The target is a putative zinc ribbon domain-containing protein from bacteria, possibly just one domain of it: MDFQPPKGPFCQSCAMPLEKAEDAGTNADGCGSQEYCRFCFQGGAFTDPIISMEQMIARVSGIMVARLGMPEGQAGQIARTFVPRLKRWRTE

The starting design is an 88-residue minibinder: HNMLEFVYDTIIEVAKNLGLDTTEFEELKKKFDFDNLSEKEQDEFLSEFKRIYKKAAKEKGLDPEEAEFILDYMLTLLRLAFWVQDNQ

Folding the sequences together gives this model.
Amino acid sequence: MDFQPPKGPFCQSCAMPLEKAEDAGTNADGCGSQEYCRFCFQGGAFTDPIISMEQMIARVSGIMVARLGMPEGQAGQIARTFVPRLKRWRTE
Amino acid sequence: HNMLEFVYDTIIEVAKNLGLDTTEFEELKKKFDFDNLSEKEQDEFLSEFKRIYKKAAKEKGLDPEEAEFILDYMLTLLRLAFWVQDNQ
Repeated sequence: MDFQPPKGPFCQSCAMPLEKAEDAGTNADGCGSQEYCRFCFQGGAFTDPIISMEQMIARVSGIMVARLGMPEGQAGQIARTFVPRLKRWRTE
Repeated sequence: HNMLEFVYDTIIEVAKNLGLDTTEFEELKKKFDFDNLSEKEQDEFLSEFKRIYKKAAKEKGLDPEEAEFILDYMLTLLRLAFWVQDNQ
């Protein structure tokens, strides 16, 4: 198999860093998630369960363009490679 | 000239394009040999880099805690980009 992305400390849905406790989402029992951020995961469920992987790729790519000044084509290619390998988006 | 130096050089260029003073970053880089960084030295460099970044952001009227969050996001995304390239 297959290579895996580095496991953290970043969100397995959107790659947001999970450096601080308040960055974590919440499980159904109210405990902090070890894998998802507060914007993606609350109460044991994804906050936007209908967003597609392609829409998440576009979102992450847009962050790389806006924050890193990365050319749009390069950002898109990188995001299309790593987003599908994040736990939320992996097919098994 | 390695992955870590490239990551920080990229972030310094982003800071420069935002109008932040990058003099202290260049002074910090001179104190470290990126070809021979121990894990302790890598942690020390990151700690000082974050301090300088938050200071520069505050001087521009930005929230230093939000700036630190944005810096951490940039570091995470660059690390993932390198992981992608290493596994091509």

The site is largely nonpolar. Target helices supply I63, M64, L68, I78 and F82, loops add F3, P6, F10, M16 and P17, and E19, K20, R67 and R85 bring charge. The starting binder meets this surface mainly with helix 4, along with V14 from helix 1. All structures and binding effects here are model predictions, and experiments might show otherwise.

What does L78F+V84S do to the starting design?

Prediction: The pair is computed to be unfavorable. Binder L78 originally rests against target L68, and V84 against target T81 and F82, but the model cannot place the variant reliably. Either the bulkier ring or the small polar serine could suit these mostly nonpolar contacts poorly. The starting sequence remains the working design.

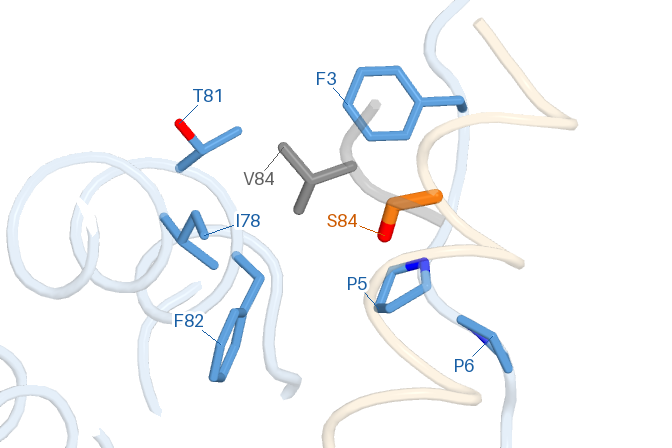
V84S overlaid on the earlier pose near target I78, T81 and F82, with the old side chain gray, the new one orange and target residues blue. In every panel, a dashed line is a polar contact in that particular model; the text goes by what most predictions agree on, which may be fewer bonds.

How about N87S+Q88R, at the binder's tip?

Prediction: The computed effect is about neutral. Position 87 trades contact with target F3 for a glancing touch on target R85, while position 88 has no lasting partner either way. Neither change is kept.

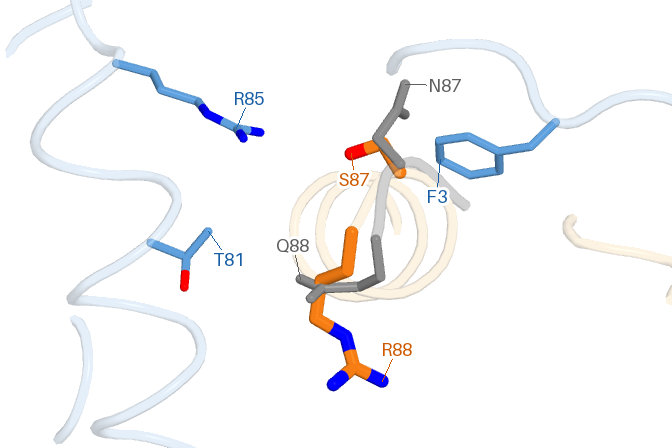
N87S+Q88R with target F3, T81 and R85.

What happens with T76V+Q85N in helix 4?

Prediction: By the model, this variant is more likely to bind. Binder T76 meets target F10, whereas valine also reaches A15 and P17. Replacing a hydroxyl with a methyl plausibly suits that nonpolar pocket. Binder N85 now grazes target Q74 and I78, and V84 gains target I78, so the credit cannot be assigned to one change. Both enter the working design.

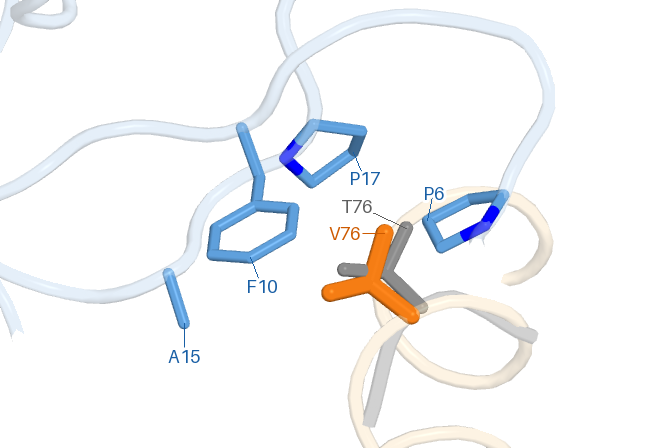
T76V with target P6, F10, A15 and P17.

What if W83A trims a large side chain to a methyl?

Prediction: The change is computed to be strongly unfavorable. The binder's tryptophan lies against target F3 and R85, and without it no dependable arrangement emerges. Its broad ring seems to help anchor this version of the binder, so it stays.

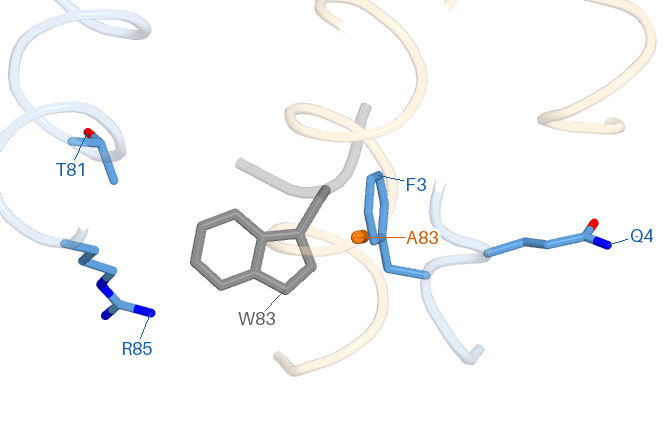
W83A overlaid on the earlier pose, with target F3, Q4, T81 and R85.

How does D72E+R79Q fare?

Prediction: Binding becomes less likely, by the model. Binder E72 retains contact with target P17 and E19, but the longer acid comes near target D23, which may repel it. Binder Q79 keeps target P6 and loses the contact arginine made with F3. Either could outweigh a new contact between binder L80 and target P6, and the pair is dropped.

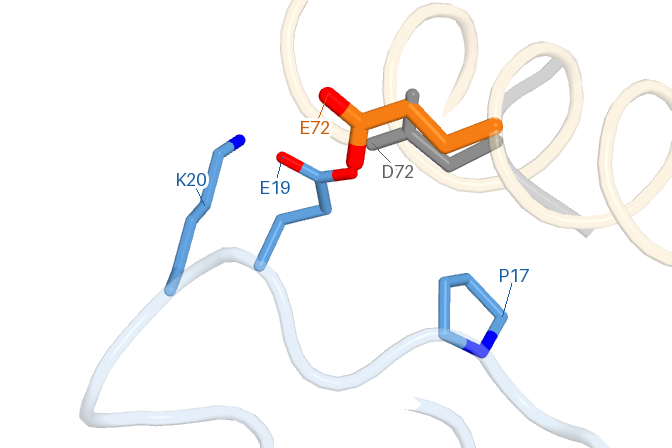
D72E with target P17, E19 and K20.

Does K30S in helix 2 matter?

Prediction: The model sees essentially no difference. Neither lysine nor serine engages the target consistently, and the working design keeps K30.

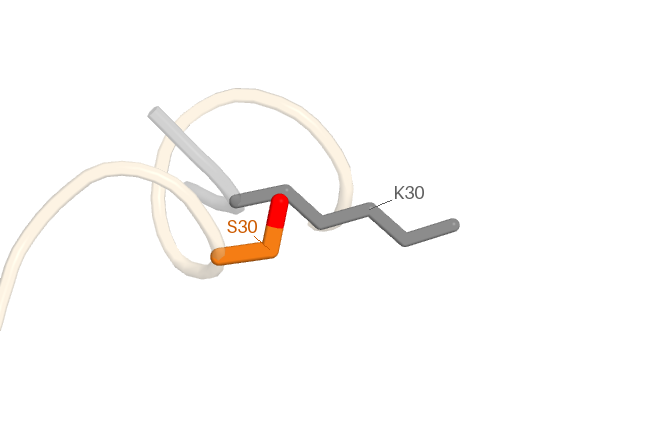
K30S, with no target residue close enough to draw.

And E5A in helix 1?

Prediction: This change is computed to be favorable. Neither side chain has a regular partner on the target, so contacts do not explain the gain. Alanine may help through its preference for helices, or by removing a charge from an acidic binder. E5A joins the working design.

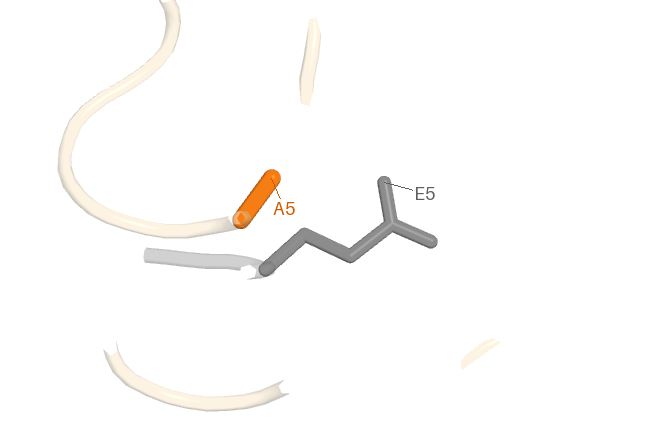
E5A, with no target residue in drawing range.

What comes of L80M?

Prediction: The variant is much less likely to bind, by the model. Binder L80 nestles among target P6, F10 and F82. Methionine keeps all three and adds F3, but binder V84 loses target F82. The longer, more flexible chain may fit the pocket less well despite its extra reach. Leucine stays.

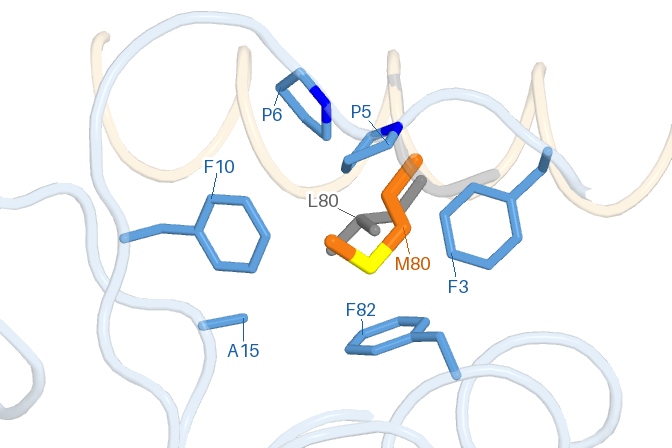
L80M with target F3, P6, F10 and F82.

What about swapping an acid for an aromatic with E68W?

Prediction: The swap is computed to be highly unfavorable. Binder E68 forms a salt bridge with target K20, while tryptophan only skims target E19. The binder also moves, gaining contacts with target F3, R67 and L68, but its D72, Y73 and V76 lose target E19, I63 and A15, respectively. The charge pair probably helps position helix 4, and E68 is retained.

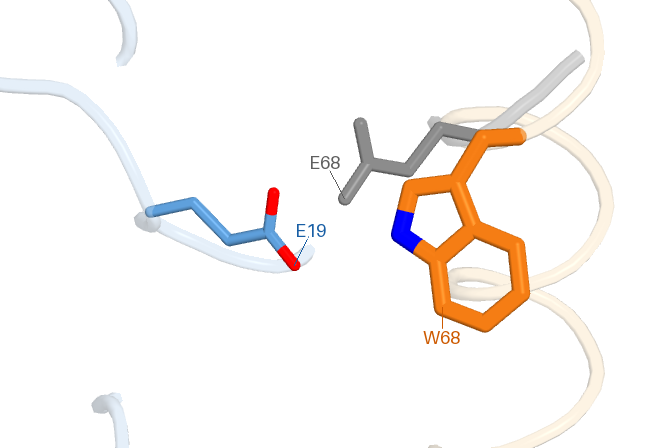
E68W near target E19, with the old binder overlaid on the new pose.

What does one extra carbon do in V84L?

Prediction: Binding is far less likely, by the model. Binder V84 fits against target I78, T81 and F82, and with leucine the docking becomes uncertain. Together with the earlier serine variant, this suggests a need for valine's compact, nonpolar shape, although serine was never tried alone. V84 remains.

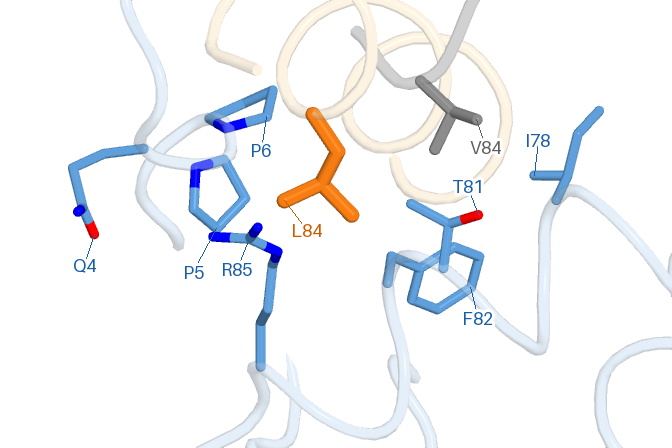
V84L overlaid on the earlier pose, with target I78, T81, F82 and R85.

How does L77M play out?

Prediction: It is computed to be very unfavorable. Binder L77 leans on target M64, and the methionine variant has no trustworthy placement. Both residues are hydrophobic, so leucine's branched shape may be what counts. The change is discarded.

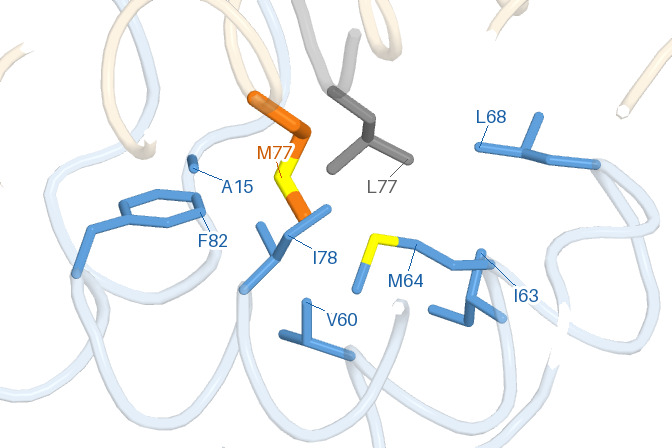
L77M with target I63, M64, L68 and F82.

What does W83A do when the working design also carries E5A?

Prediction: Here it is computed to be favorable. Position 83 gives up target F3 and R85 for P6, and the binder settles differently. Helix 1 comes into play, with M3 against target T81 and F82, and F6 against target Q74. In exchange, binder I70 leaves target R67, and Y73 loses target A15 and its hydrogen bond to the backbone of target C14.

Removing the ring may allow this new seating. Only E5A distinguishes this round from the earlier W83A attempt, and the contacts do not reveal why that reverses the result. W83A is carried forward.

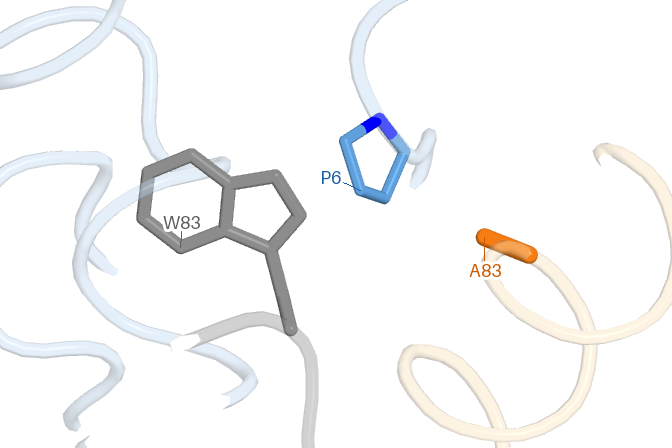
W83A near target P6, with the old binder overlaid on the new pose.

Where does L77I+A81K lead?

Prediction: The model makes this pair much less likely to bind. Binder I77 still meets target M64 and F82, while position 81 goes from brushing target F82 to lying against I78. The binder slides, and its M3 and F6 lose target T81, F82 and Q74, despite new helix 1 contacts with target F3 and G69. A long, charged lysine may crowd this nonpolar spot, though isoleucine's shape could also contribute. Neither is adopted.

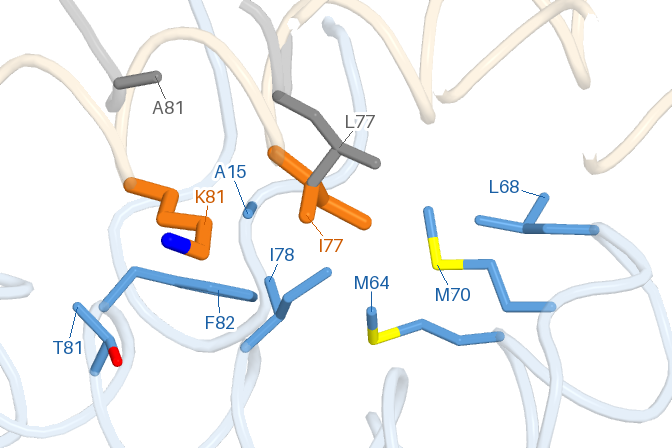
L77I+A81K with target M64, L68, I78 and F82.

What is the effect of D35S, in a binder loop?

Prediction: The computed effect is sharply unfavorable. D35 has no persistent contact with the target, yet the serine variant cannot be docked with confidence. The interface offers no explanation, though aspartate might support the loop's shape. D35 stays.

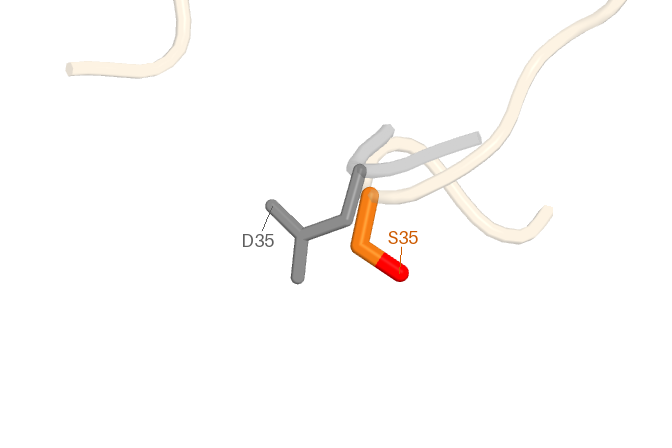
D35S overlaid on the earlier pose, with no target residue near enough to show.

What if V76I+A83V enlarges two nonpolar side chains?

Prediction: The result is far less likely to bind, by the model. Binder V76 sits against target F10 and P17, and A83 against target P6, but the variant finds no reliable position. Extra bulk at either site could be responsible, and both changes are set aside.

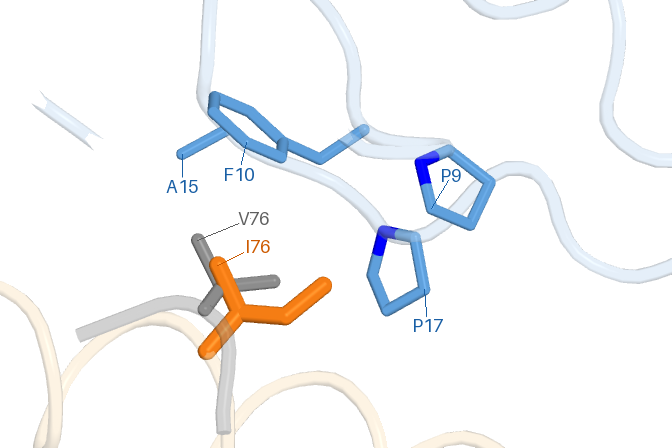
V76I with target P9, F10, A15 and P17.

How about H1F+N87H, at opposite ends of the binder?

Prediction: This combination is computed to be strongly unfavorable. Binder H1 has no stable partner, whereas N87 touches target F3. The variant's placement is too uncertain to read new contacts from, and it is not kept.

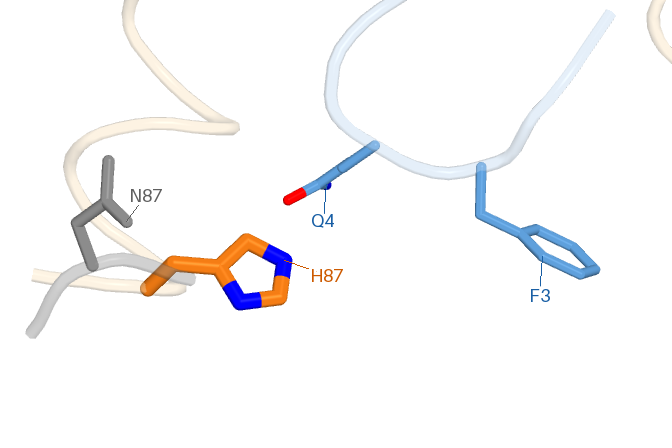
N87H with target F3 and Q4.

And F32Y+N87H?

Prediction: Binding is again much less likely, by the model. Binder F32 lies in a loop without regular target contact, and no convincing complex forms. The shared histidine is the natural suspect, perhaps too bulky beside target F3 where the smaller serine was tolerated, but it is never tested alone. The working design is unchanged.

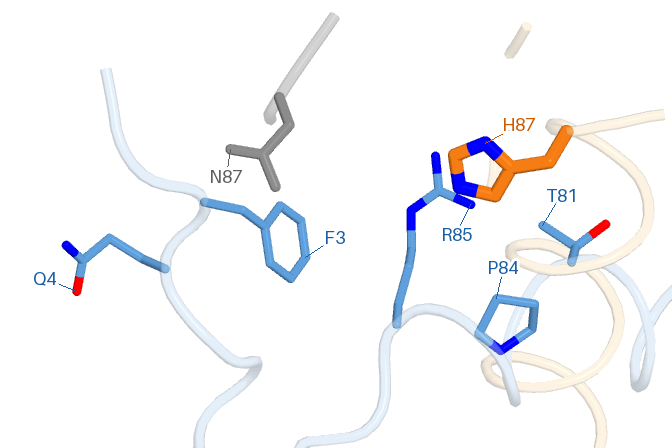
N87H overlaid on the earlier pose, with target F3, T81 and R85.

What follows from removing a charge with E13Q?

Prediction: The change is computed to be roughly neutral. Binder E13 hydrogen bonds to target Q74, while glutamine rests against target P71 instead. That hydrogen bond appears replaceable, but with no clear gain E13 stays.

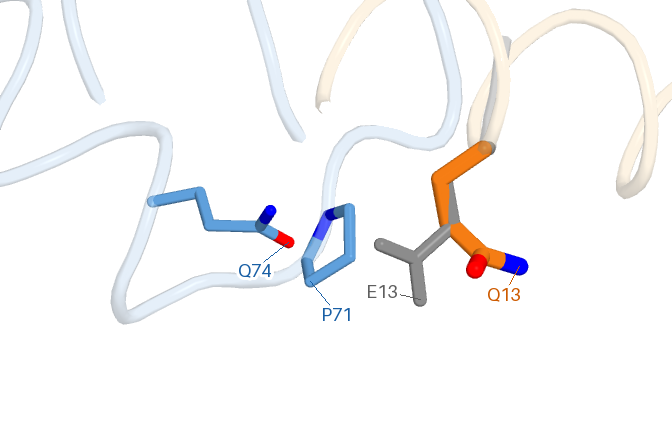
E13Q with target P71 and Q74.

What about reversing a charge with E26K in helix 2?

Prediction: The reversal is computed to be very unfavorable. Neither residue holds a contact with the target, yet the binder repositions. Its Y73 regains target A15 and the C14 backbone hydrogen bond and meets M16, while its M3 and F6 lose target T81, F82 and Q74. The cause is presumably indirect, and the change is dropped.

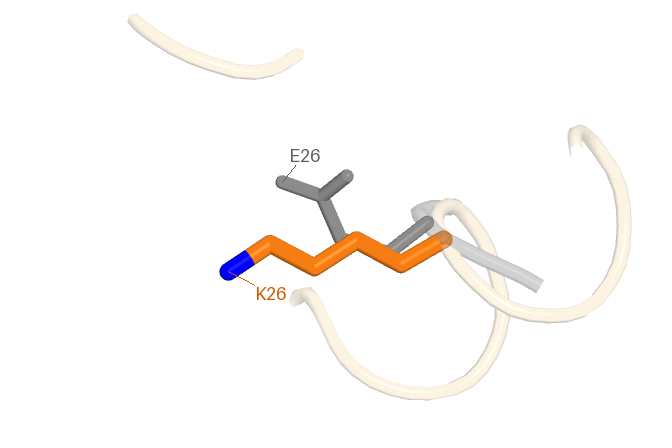
E26K with the old binder overlaid on the new pose and no target residue in range.

The best design overall carries E5A+T76V+W83A+Q85N. It has a confidently modelled interface and is predicted to be far more likely to bind than the start: HNMLAFVYDTIIEVAKNLGLDTTEFEELKKKFDFDNLSEKEQDEFLSEFKRIYKKAAKEKGLDPEEAEFILDYMLVLLRLAFAVNDNQ

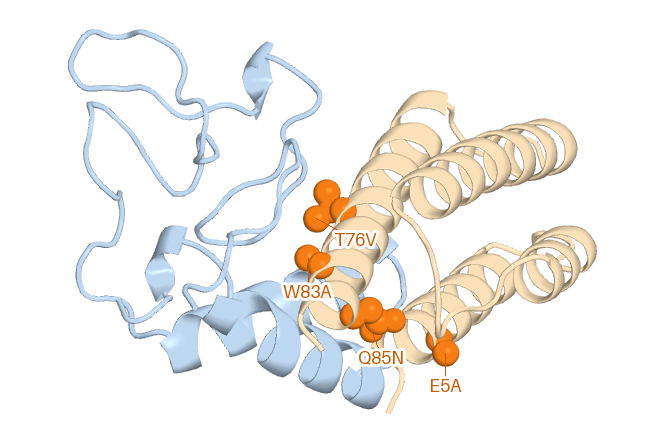
The final complex, with the target pale blue, the binder pale orange and side chains that differ from the start as orange spheres.

For this target, the predictions favor closely fitted nonpolar side chains along binder helix 4: V76 against target F10 and P17, L77 against M64 and F82, L80 among P6, F10 and F82, and V84 against F82 and R85. Binder F69 covers target M16, and Y73 spans target P17, M64 and L68. Alanine at binder position 83 is favored only with E5A present, in an arrangement where binder M3, F6, V7 and T10 gather around target I78. At the edges, the favored design pairs binder E68 with target K20 and binder E66 with target R67.

The predictions argue against methionine at binder positions 77 or 80, leucine at 84 and tryptophan at 68. Less certainly, since these came in pairs, they discourage lysine at 81, histidine at 87 and further bulk at 76 or 83 in the final arrangement. They also favor keeping binder E26 and D35, even though neither is a steady part of the interface.